Biochemist: The target is the heme ABC transporter ATP-binding protein CcmA from Cellvibrionales.

Its sequence is: MSTKRLATSKDKALQAEDLMFERNGCTIFSGVNFHLDEGELLLLQGINGCGKSTLLRILTSLMRPHQGFVSSYGVNIHTDRYKYLRNITFIGHQLALKSALSPLDNLCWAASSSKDRQYVFQAMDEMGLSAVSRLPCYRLSAGQLKRVALTRLFLSDAKLWLLDEPFAALDFSGVSIIEKLIERHLSQNGSVLMTSHQDLSLSNIRKIDMSIWCR

The starting minibinder is: GKKKIILELLEQIKGDPDVVQALKQYIAQNPELLSEDPEAELGDDDIDMLNQILTRPKSARELLEAFSQ

Computed backbone of the complex, before any changes:
């Protein structure tokens, strides 16, 4: 009888061990254990209020769990937070867009040194944003704002994507674009952890139901 | 709270002066980041912005120009 093989921490984009989090004296979740491999998509599922967004925030290293720890490639994410944060792209429920700035202006400072404004504009065109690329963001619909935020994924050099409901507010064409972008990221040994209420057409998705840890 | 996380981050990045400058300027524009409330948490928009500041290989000047408009 073979024993269960211990996963090596060096090949894990994320490893969460015994996480617990409380809010207002109430336990939101406890005993959270999981890993995310290189090149893997992990879908975090569960009922509303079970702490999916809270868990994502903890995984950014910018919110501490009350118990347990998280490591990335064998290093606790709080020990060298700077190195870790440079290797992730986080897109949360609330979008970090300056409403008075255009999508083009918002995205140009997110781009790496190898990507100029022409490349940013091309990424926006892929997202169907050409016609609104120079309008202030406060004039855009919720779906258009979501597409602006998600354009960062075209521009990202990070290996780990942490996405909170990335498909919310998107029509079918937007969903298709992001699914293809995720497939490309995974094929390049990038990793994705995300939440979604929608069924995905992607194959080989590992799913975790957070309900087993919620209180 | 969030103040402790921000101060820890500043200590960890002090070897990269362009990133330190950008983070300090973001804090100056958002002084609530240093709230003493032990229950205060960073919002998604601050988390996203801190992530972007730290992943930029570009100079602090480019980042600050984007935010000063």
């Amino acid at each position: 009888m073979s024993t269960k093989r211990l996963a090596t921490s060096k090949d894990k984009a994320l490893q969460a061990e015994d996480l617990m989090f409380e809010r207002n004296g109430c336990t939101i979740f406890s005993g959270v254990n999981f890993h995310l491999d290189e090149g893997e998509l992990l879908l975090l599922q569960g009922i509303n209020g079970c702490g999916k967004s809270t868990l994502l925030r903890i995984l950014t290293s910018l919110m501490r769990p009350h118990q347990g720890f998280v490591s990335s490639y064998g290093v606790n994410i709080h020990t060298d937070r700077y190195k870790y944060l440079r290797n992730i792209t986080f897109i949360g429920h609330q979008l970090a867009l300056k409403s008075a700035l255009s999508p083009l202006d918002n995205l140009c400072w997110a781009a790496s040194s190898s990507k100029d404004r022409q490349y940013v504009f091309q990424a926006m065109d892929e997202m169907g944003l050409s016609a609104v690329s120079r309008l202030p963001c406060y004039r855009l619909s919720a779906g258009q704002l979501k597409r602006v935020a998600l354009t960062r994924l075209f521009l990202s050099d990070a290996k780990l994507w942490l996405l909170d409901e990335p498909f919310a507010a998107l029509d079918f064409s937007g969903v298709s674009i992001i699914e293809k972008l995720i497939e490309r990221h995974l094929s390049q040994n990038g990793s994705v952890l995300m939440t979604s209420h929608q069924d995905l057409s992607l194959s080989n998705i590992r799913k975790i139901d957070m309900s087993i840890w919620c209180r | 709270g969030k103040k402790k996380i921000i101060l820890e981050l500043l200590e960890q990045i002090k070897g990269d002066p362009d990133v330190v400058q950008a983070l300090k300027q973001y804090i100056a524009q958002n002084p609530e980041l240093l709230s003493e409330d032990p229950e205060a948490e960073l919002g998604d928009d601050d988390i996203d912005m801190l992530n972007q500041i730290l992943t930029r290989p570009k100079s602090a000047r480019e980042l600050l120009e984007a935010f000063s408009q």

Structural biologist: All structures and binding effects here come from computation, not measurement.

Biochemist: What does I5E/I47S do to the binder in the first trial?

Structural biologist: Binder Ile5 rests against target Leu62, and Ile47 against target Arg57, Thr60, Leu62 and Phe90. The pair is predicted to impair binding severely. No reliable bound arrangement emerges, probably because polar side chains suit this largely hydrophobic patch poorly.

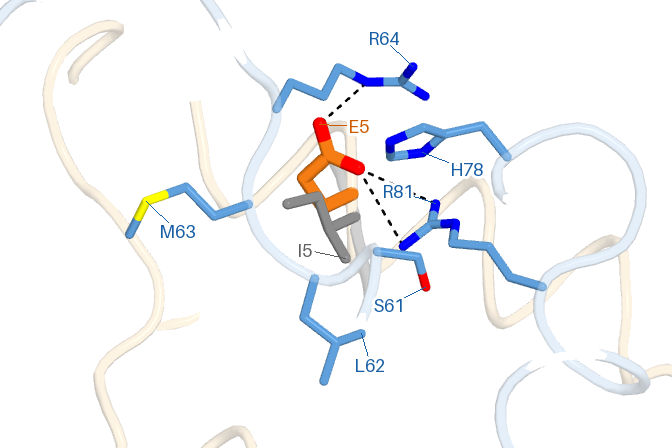
I5E near target Leu62, Arg64 and Arg81, with the old side chain gray, the new one orange and target residues blue. Throughout, dashed lines are the polar contacts of just the one model drawn; the discussion ignores those that don't recur across predictions.

Biochemist: And I5Y alone?

Structural biologist: This replaces the same helix 1 contact with target Leu62, and is predicted to bind worse. Tyrosine hydrogen-bonds to target Ser61 and touches Leu62 and Arg81, but binder Val19 and Asn51 lose contacts. The larger ring may shift how the binder sits.

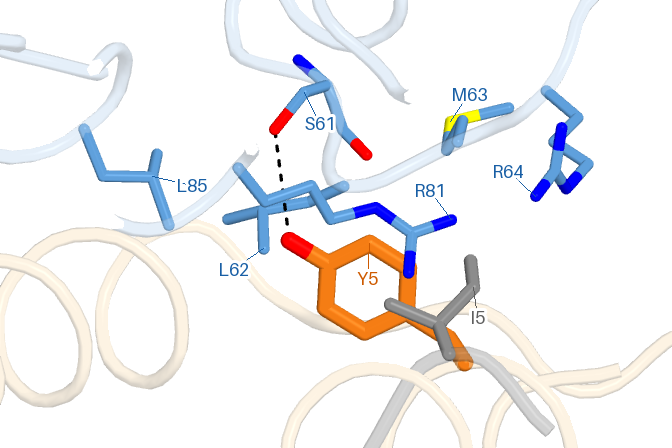
I5Y beside target Ser61, Leu62 and Arg81.

Biochemist: What about D44R/R56V?

Structural biologist: Binder Asp44, in helix 3, forms a salt bridge with target Arg57 and hydrogen-bonds to the His93 and Gln94 backbone. The binder's loop residue Arg56 engages target Trp109. The predicted loss is large, with no convincing complex. Repulsion from target Arg57 could contribute, though neither mutation is isolated.

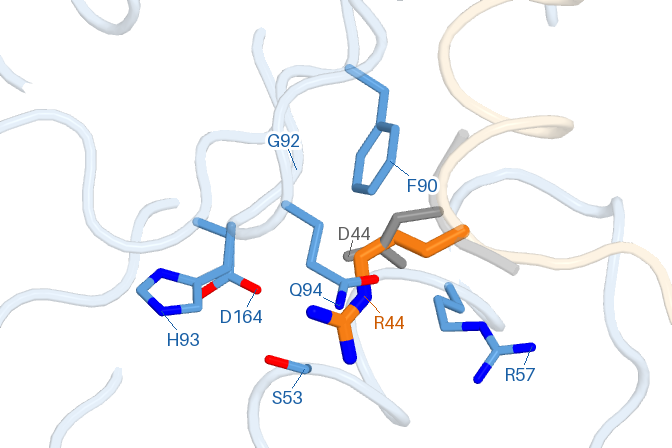
D44R near target Arg57, His93 and Gln94.

Biochemist: How does I47D/D48W fare?

Structural biologist: Binder Ile47 occupies the hydrophobic patch, while Asp48 touches target Ala96 and pairs with Arg152. This variant is predicted to bind far worse and cannot be placed reliably. Burying a charge against target Leu62 and Phe90 is a plausible cause.

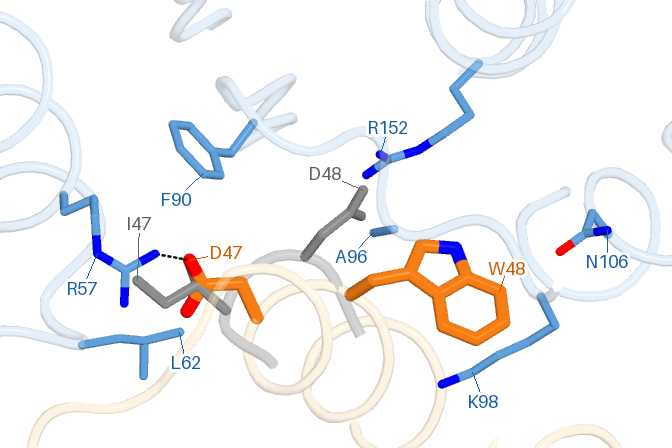
I47D/D48W among target Leu62, Phe90, Ala96 and Arg152.

Biochemist: And I47L/D48W, at those same positions?

Structural biologist: Predicted binding is about unchanged, so the start remains the running best. Leucine retains target Thr60, Leu62 and Phe90, and tryptophan lies against target Ala96 and Arg152. Tryptophan being tolerated here points to aspartate as the previous trial's problem.

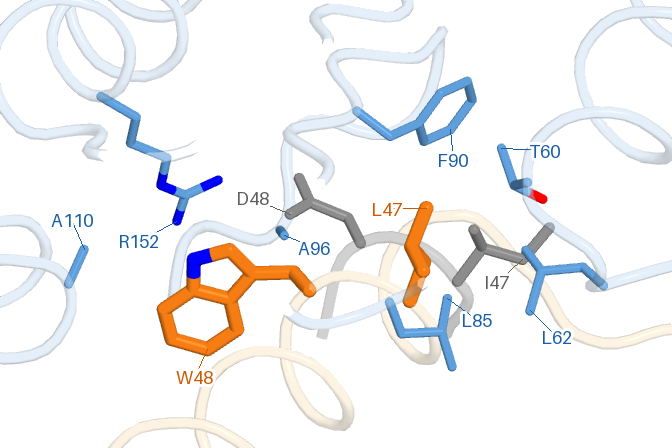
I47L/D48W with target Thr60, Leu62, Phe90, Ala96 and Arg152.

Biochemist: What happens with Q12D?

Structural biologist: Binder Gln12, in helix 1, hydrogen-bonds to the backbone of target His78 and Arg81. The mutation is predicted to improve binding and joins the running best. Aspartate forms a salt bridge with target Arg81, which probably outweighs the contacts given up.

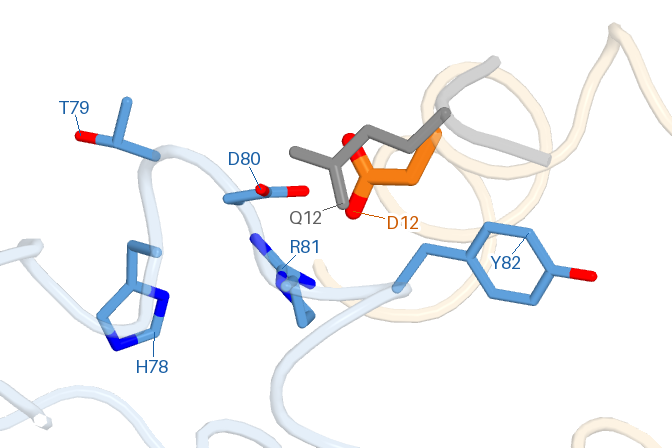
Q12D near target His78 and Arg81.

Biochemist: What does S59N do on that background?

Structural biologist: Binder Ser59, in helix 4, touches target Trp109 and Ala110. The prediction hardly moves. Asparagine instead bonds to the backbone of target Ala111, apparently an even trade, and is not kept.

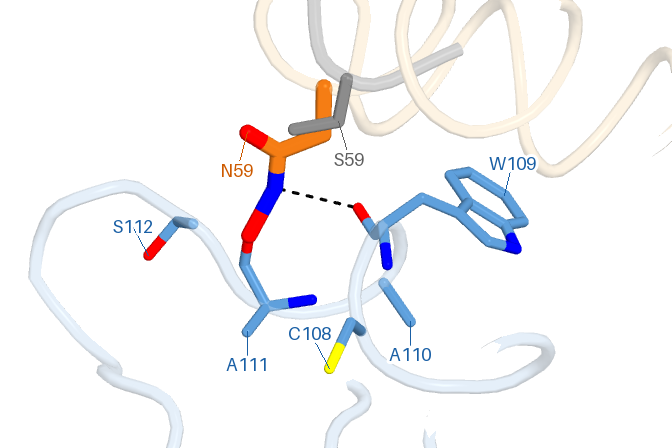
S59N beside target Trp109, Ala110 and Ala111.

Biochemist: And E39D/D48Y?

Structural biologist: The binder's loop residue Glu39 only grazes target Arg23 and Asn24, while Asp48 pairs with target Arg152. Predicted binding stays level, and neither mutation is retained. Binder Asp39 remains peripheral, and tyrosine contacts target Ala96 and hydrogen-bonds to Arg152, perhaps compensating for the salt bridge.

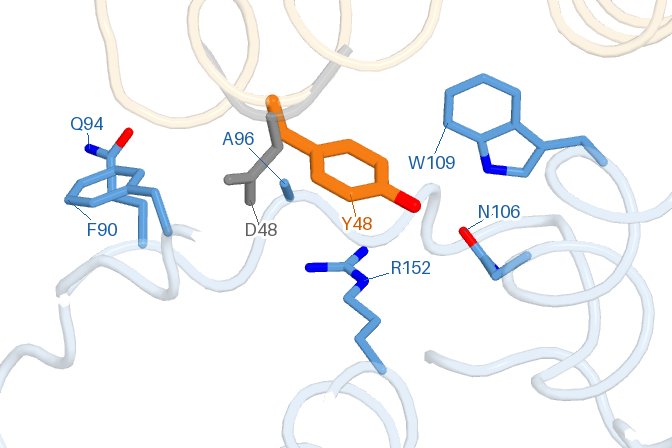
D48Y near target Ala96 and Arg152.

Biochemist: What about D44Y?

Structural biologist: It removes the aspartate that holds target Arg57 and the nearby backbone. There is no appreciable predicted change, so the running best stands. Tyrosine hydrogen-bonds to target Ser53 and Asp164 and lies against Arg57 and Phe90, suggesting that other interactions can substitute for the charge.

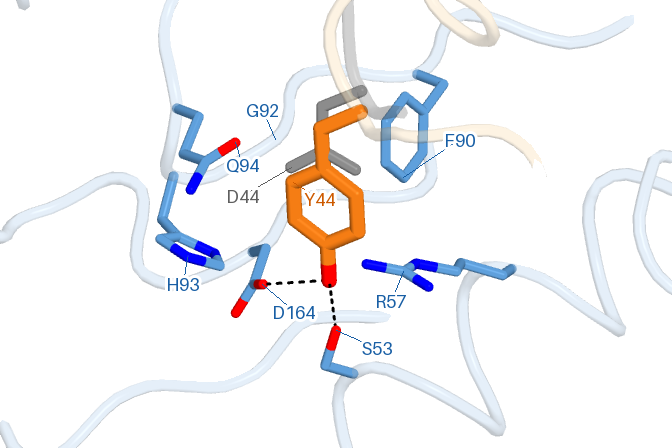
D44Y among target Ser53, Arg57, Phe90 and Asp164.

Biochemist: How does I5W compare?

Structural biologist: In the running best, binder Ile5 touches target Leu62 and Arg64. A large predicted loss follows. Tryptophan only brushes target Leu62 and Arg81. As with tyrosine, the ring seems to fit poorly, so hydrophobicity alone appears insufficient.

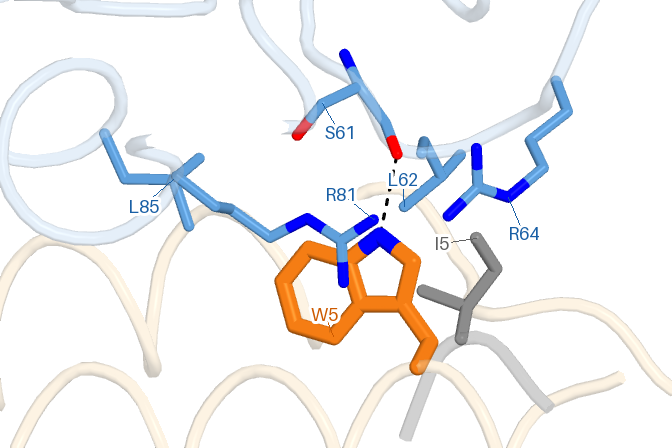
I5W near target Leu62, Arg64 and Arg81.

Biochemist: And E8Y/I47S?

Structural biologist: Binder Glu8 forms salt bridges with target Arg64 and Arg81, and Ile47 covers the hydrophobic patch. Binding is predicted to be far worse, with no dependable placement. Both variants containing I47S fare badly, but losing the salt bridges may also matter.

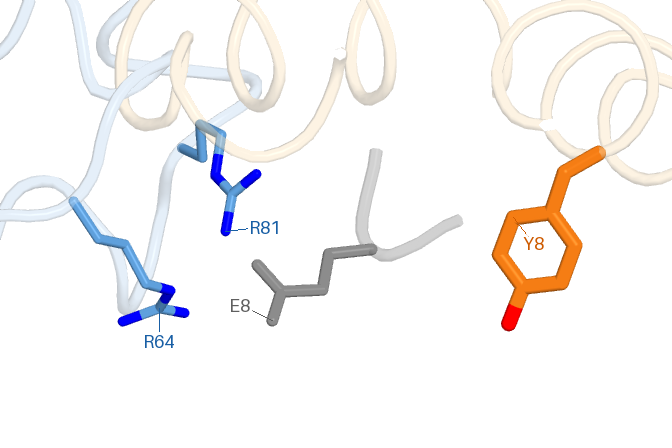
E8Y near target Arg64 and Arg81, with the variant laid onto the earlier design's pose.

Biochemist: What does D12P do?

Structural biologist: It takes away binder Asp12's salt bridge to target Arg81, and is predicted to impair binding. Proline makes no lasting contact, and binder Ile13, Asp16 and Val19 lose interactions with target Tyr82. Lacking a backbone amide hydrogen, proline may distort helix 1.

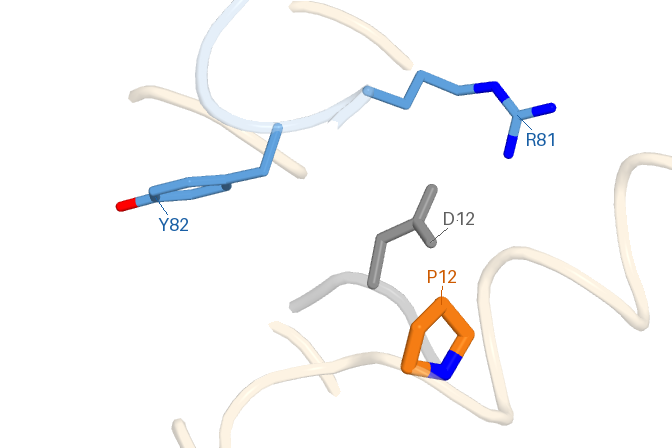
D12P beside target Arg81 and Tyr82.

Biochemist: And D12V/D16L?

Structural biologist: Besides that salt bridge, this removes binder Asp16's hydrogen bond to target Tyr82. The result is a predicted loss. Leucine rests on that tyrosine and valine skims it, while binder Ile13 and Val19 lose contact with it. This region seems to prefer some polar partners.

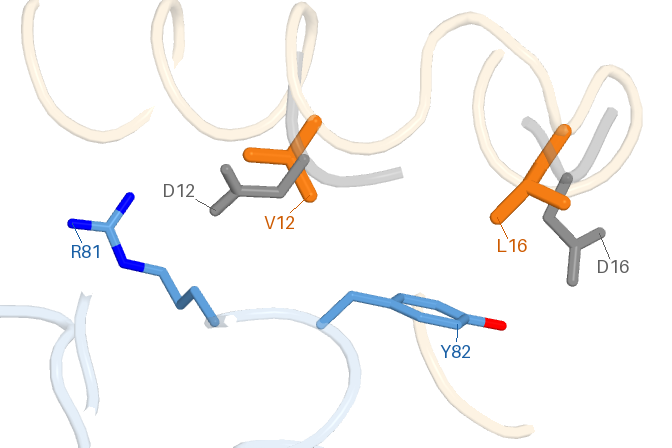
D12V/D16L near target Arg81 and Tyr82.

Biochemist: What comes of D12Q/D48Y?

Structural biologist: These binder aspartates pair with target Arg81 and Arg152, respectively. The variant is predicted to bind better and becomes the running best. The restored glutamine hydrogen-bonds to target Arg81 and the His78 backbone, while tyrosine lies against target Ala96, Trp109 and Arg152. Earlier, aspartate was favored at position 12 and the pair containing D48Y was neutral, so the effects seem to depend on context. The contacts do not explain why.

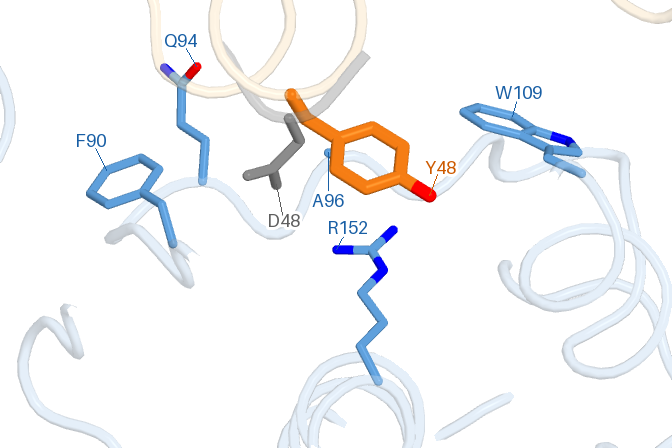
D48Y with target Ala96, Trp109 and Arg152.

Biochemist: How about L54V/F67I?

Structural biologist: Binder Leu54, in helix 3, touches target Tyr82 and Leu85, and Phe67, in helix 4, touches target Lys98 and Leu101. The predicted gain is large, and both mutations carry forward. Valine keeps leucine's partners and adds packing and a backbone hydrogen bond with target Arg86, while isoleucine retains only target Lys98. Smaller side chains may let the helices settle better, but neither mutation can be credited alone.

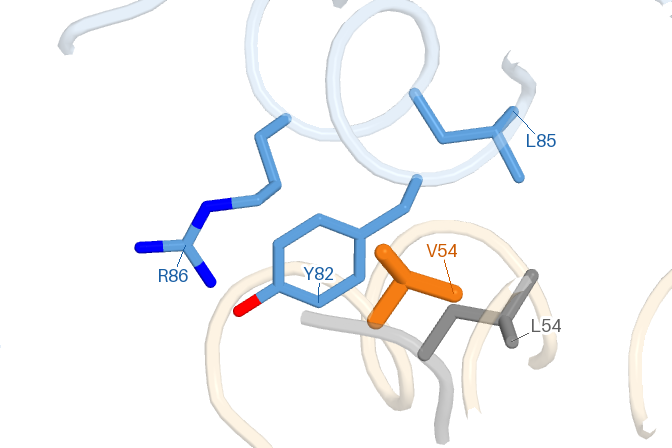
L54V beside target Tyr82, Leu85 and Arg86.

Biochemist: What does D44K/Y48F do from there?

Structural biologist: Binder Asp44 still holds target Arg57, His93 and Gln94, and Tyr48 meets target Ala96 and Arg152. This pair is predicted to impair binding. Phenylalanine preserves the ring's packing, and lysine pairs with target Asp164, but the backbone hydrogen bonds disappear and binder Asp45 releases target Ala96. The new salt bridge probably cannot repay those losses.

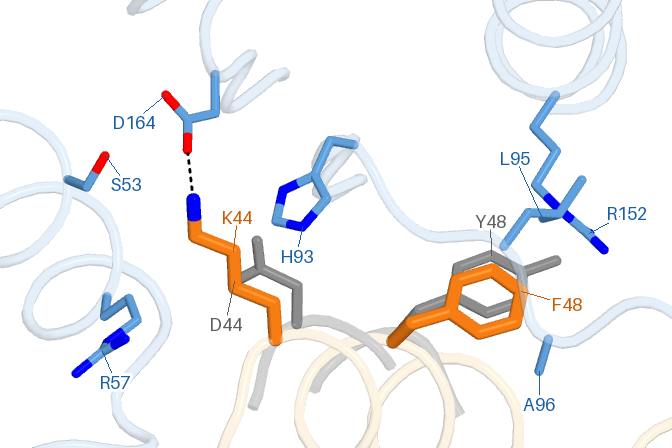
D44K/Y48F among target Arg57, Ala96, Arg152 and Asp164.

Biochemist: And E8A/D44P?

Structural biologist: Binder Glu8 pairs with target Arg64 and Arg81, and Asp44 with target Arg57. The variant is predicted to bind much worse. Alanine scarcely reaches target Arg81, and proline touches only target Gln94. Lost charge pairing is a likely cause, possibly compounded by proline's rigidity.

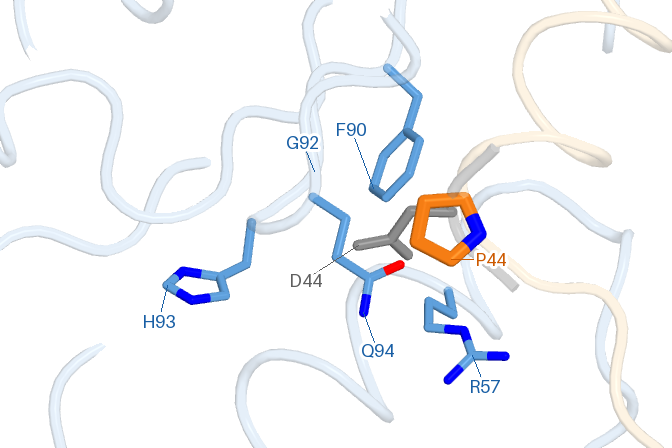
D44P near target Arg57, His93 and Gln94.

Biochemist: What about E39D alone?

Structural biologist: Binder Glu39 makes only glancing contact with target Asn24. Predicted binding is essentially the same, and the running best stays. The shorter aspartate has no persistent partner, consistent with a position that contributes little.

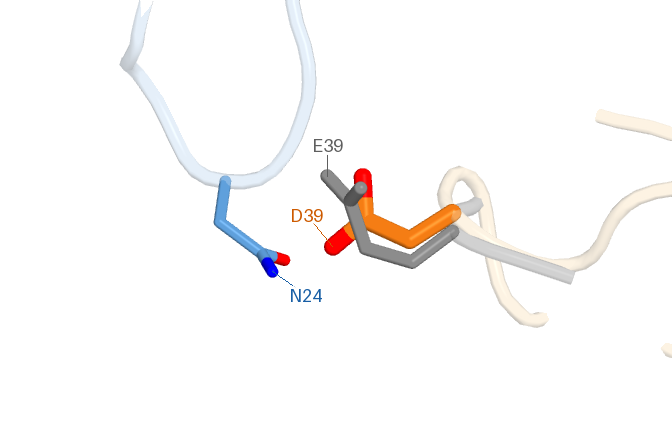
E39D near target Asn24.

Biochemist: Which design is best overall?

Structural biologist: It is the start plus D48Y/L54V/F67I, with glutamine back at position 12. It is predicted to bind far better than the start, and its interface is modelled with confidence.

Its sequence is: GKKKIILELLEQIKGDPDVVQALKQYIAQNPELLSEDPEAELGDDDIYMLNQIVTRPKSARELLEAISQ

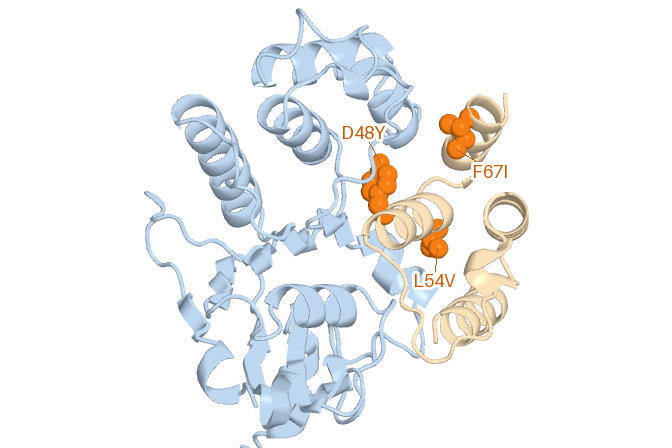
The final complex, with the target pale blue, the binder pale orange and the D48Y/L54V/F67I side chains as orange spheres.

Biochemist: So what does this target want from a binder?

Structural biologist: The predictions favor aliphatic side chains around target Leu62 and Phe90: isoleucine at binder position 5, and isoleucine or perhaps leucine at 47. Around these they favor polar partners, with binder Glu8 facing target Arg64 and Arg81, binder Asp16 facing target Tyr82, and glutamine or aspartate at 12, depending on context. Binder Asp44 suits target Arg57 and the neighboring backbone, although tyrosine is tolerated.

They also favor binder Tyr48 against target Arg152 when combined with binder Gln12, and binder Val54 and Ile67 together, against target Tyr82, Leu85, Arg86 and Lys98. They argue against aromatic rings at 5 and proline at 12. On evidence from paired mutations only, they also disfavor polar residues at 47, positive charge or proline at 44, removing the acid at 8, and making both 12 and 16 hydrophobic.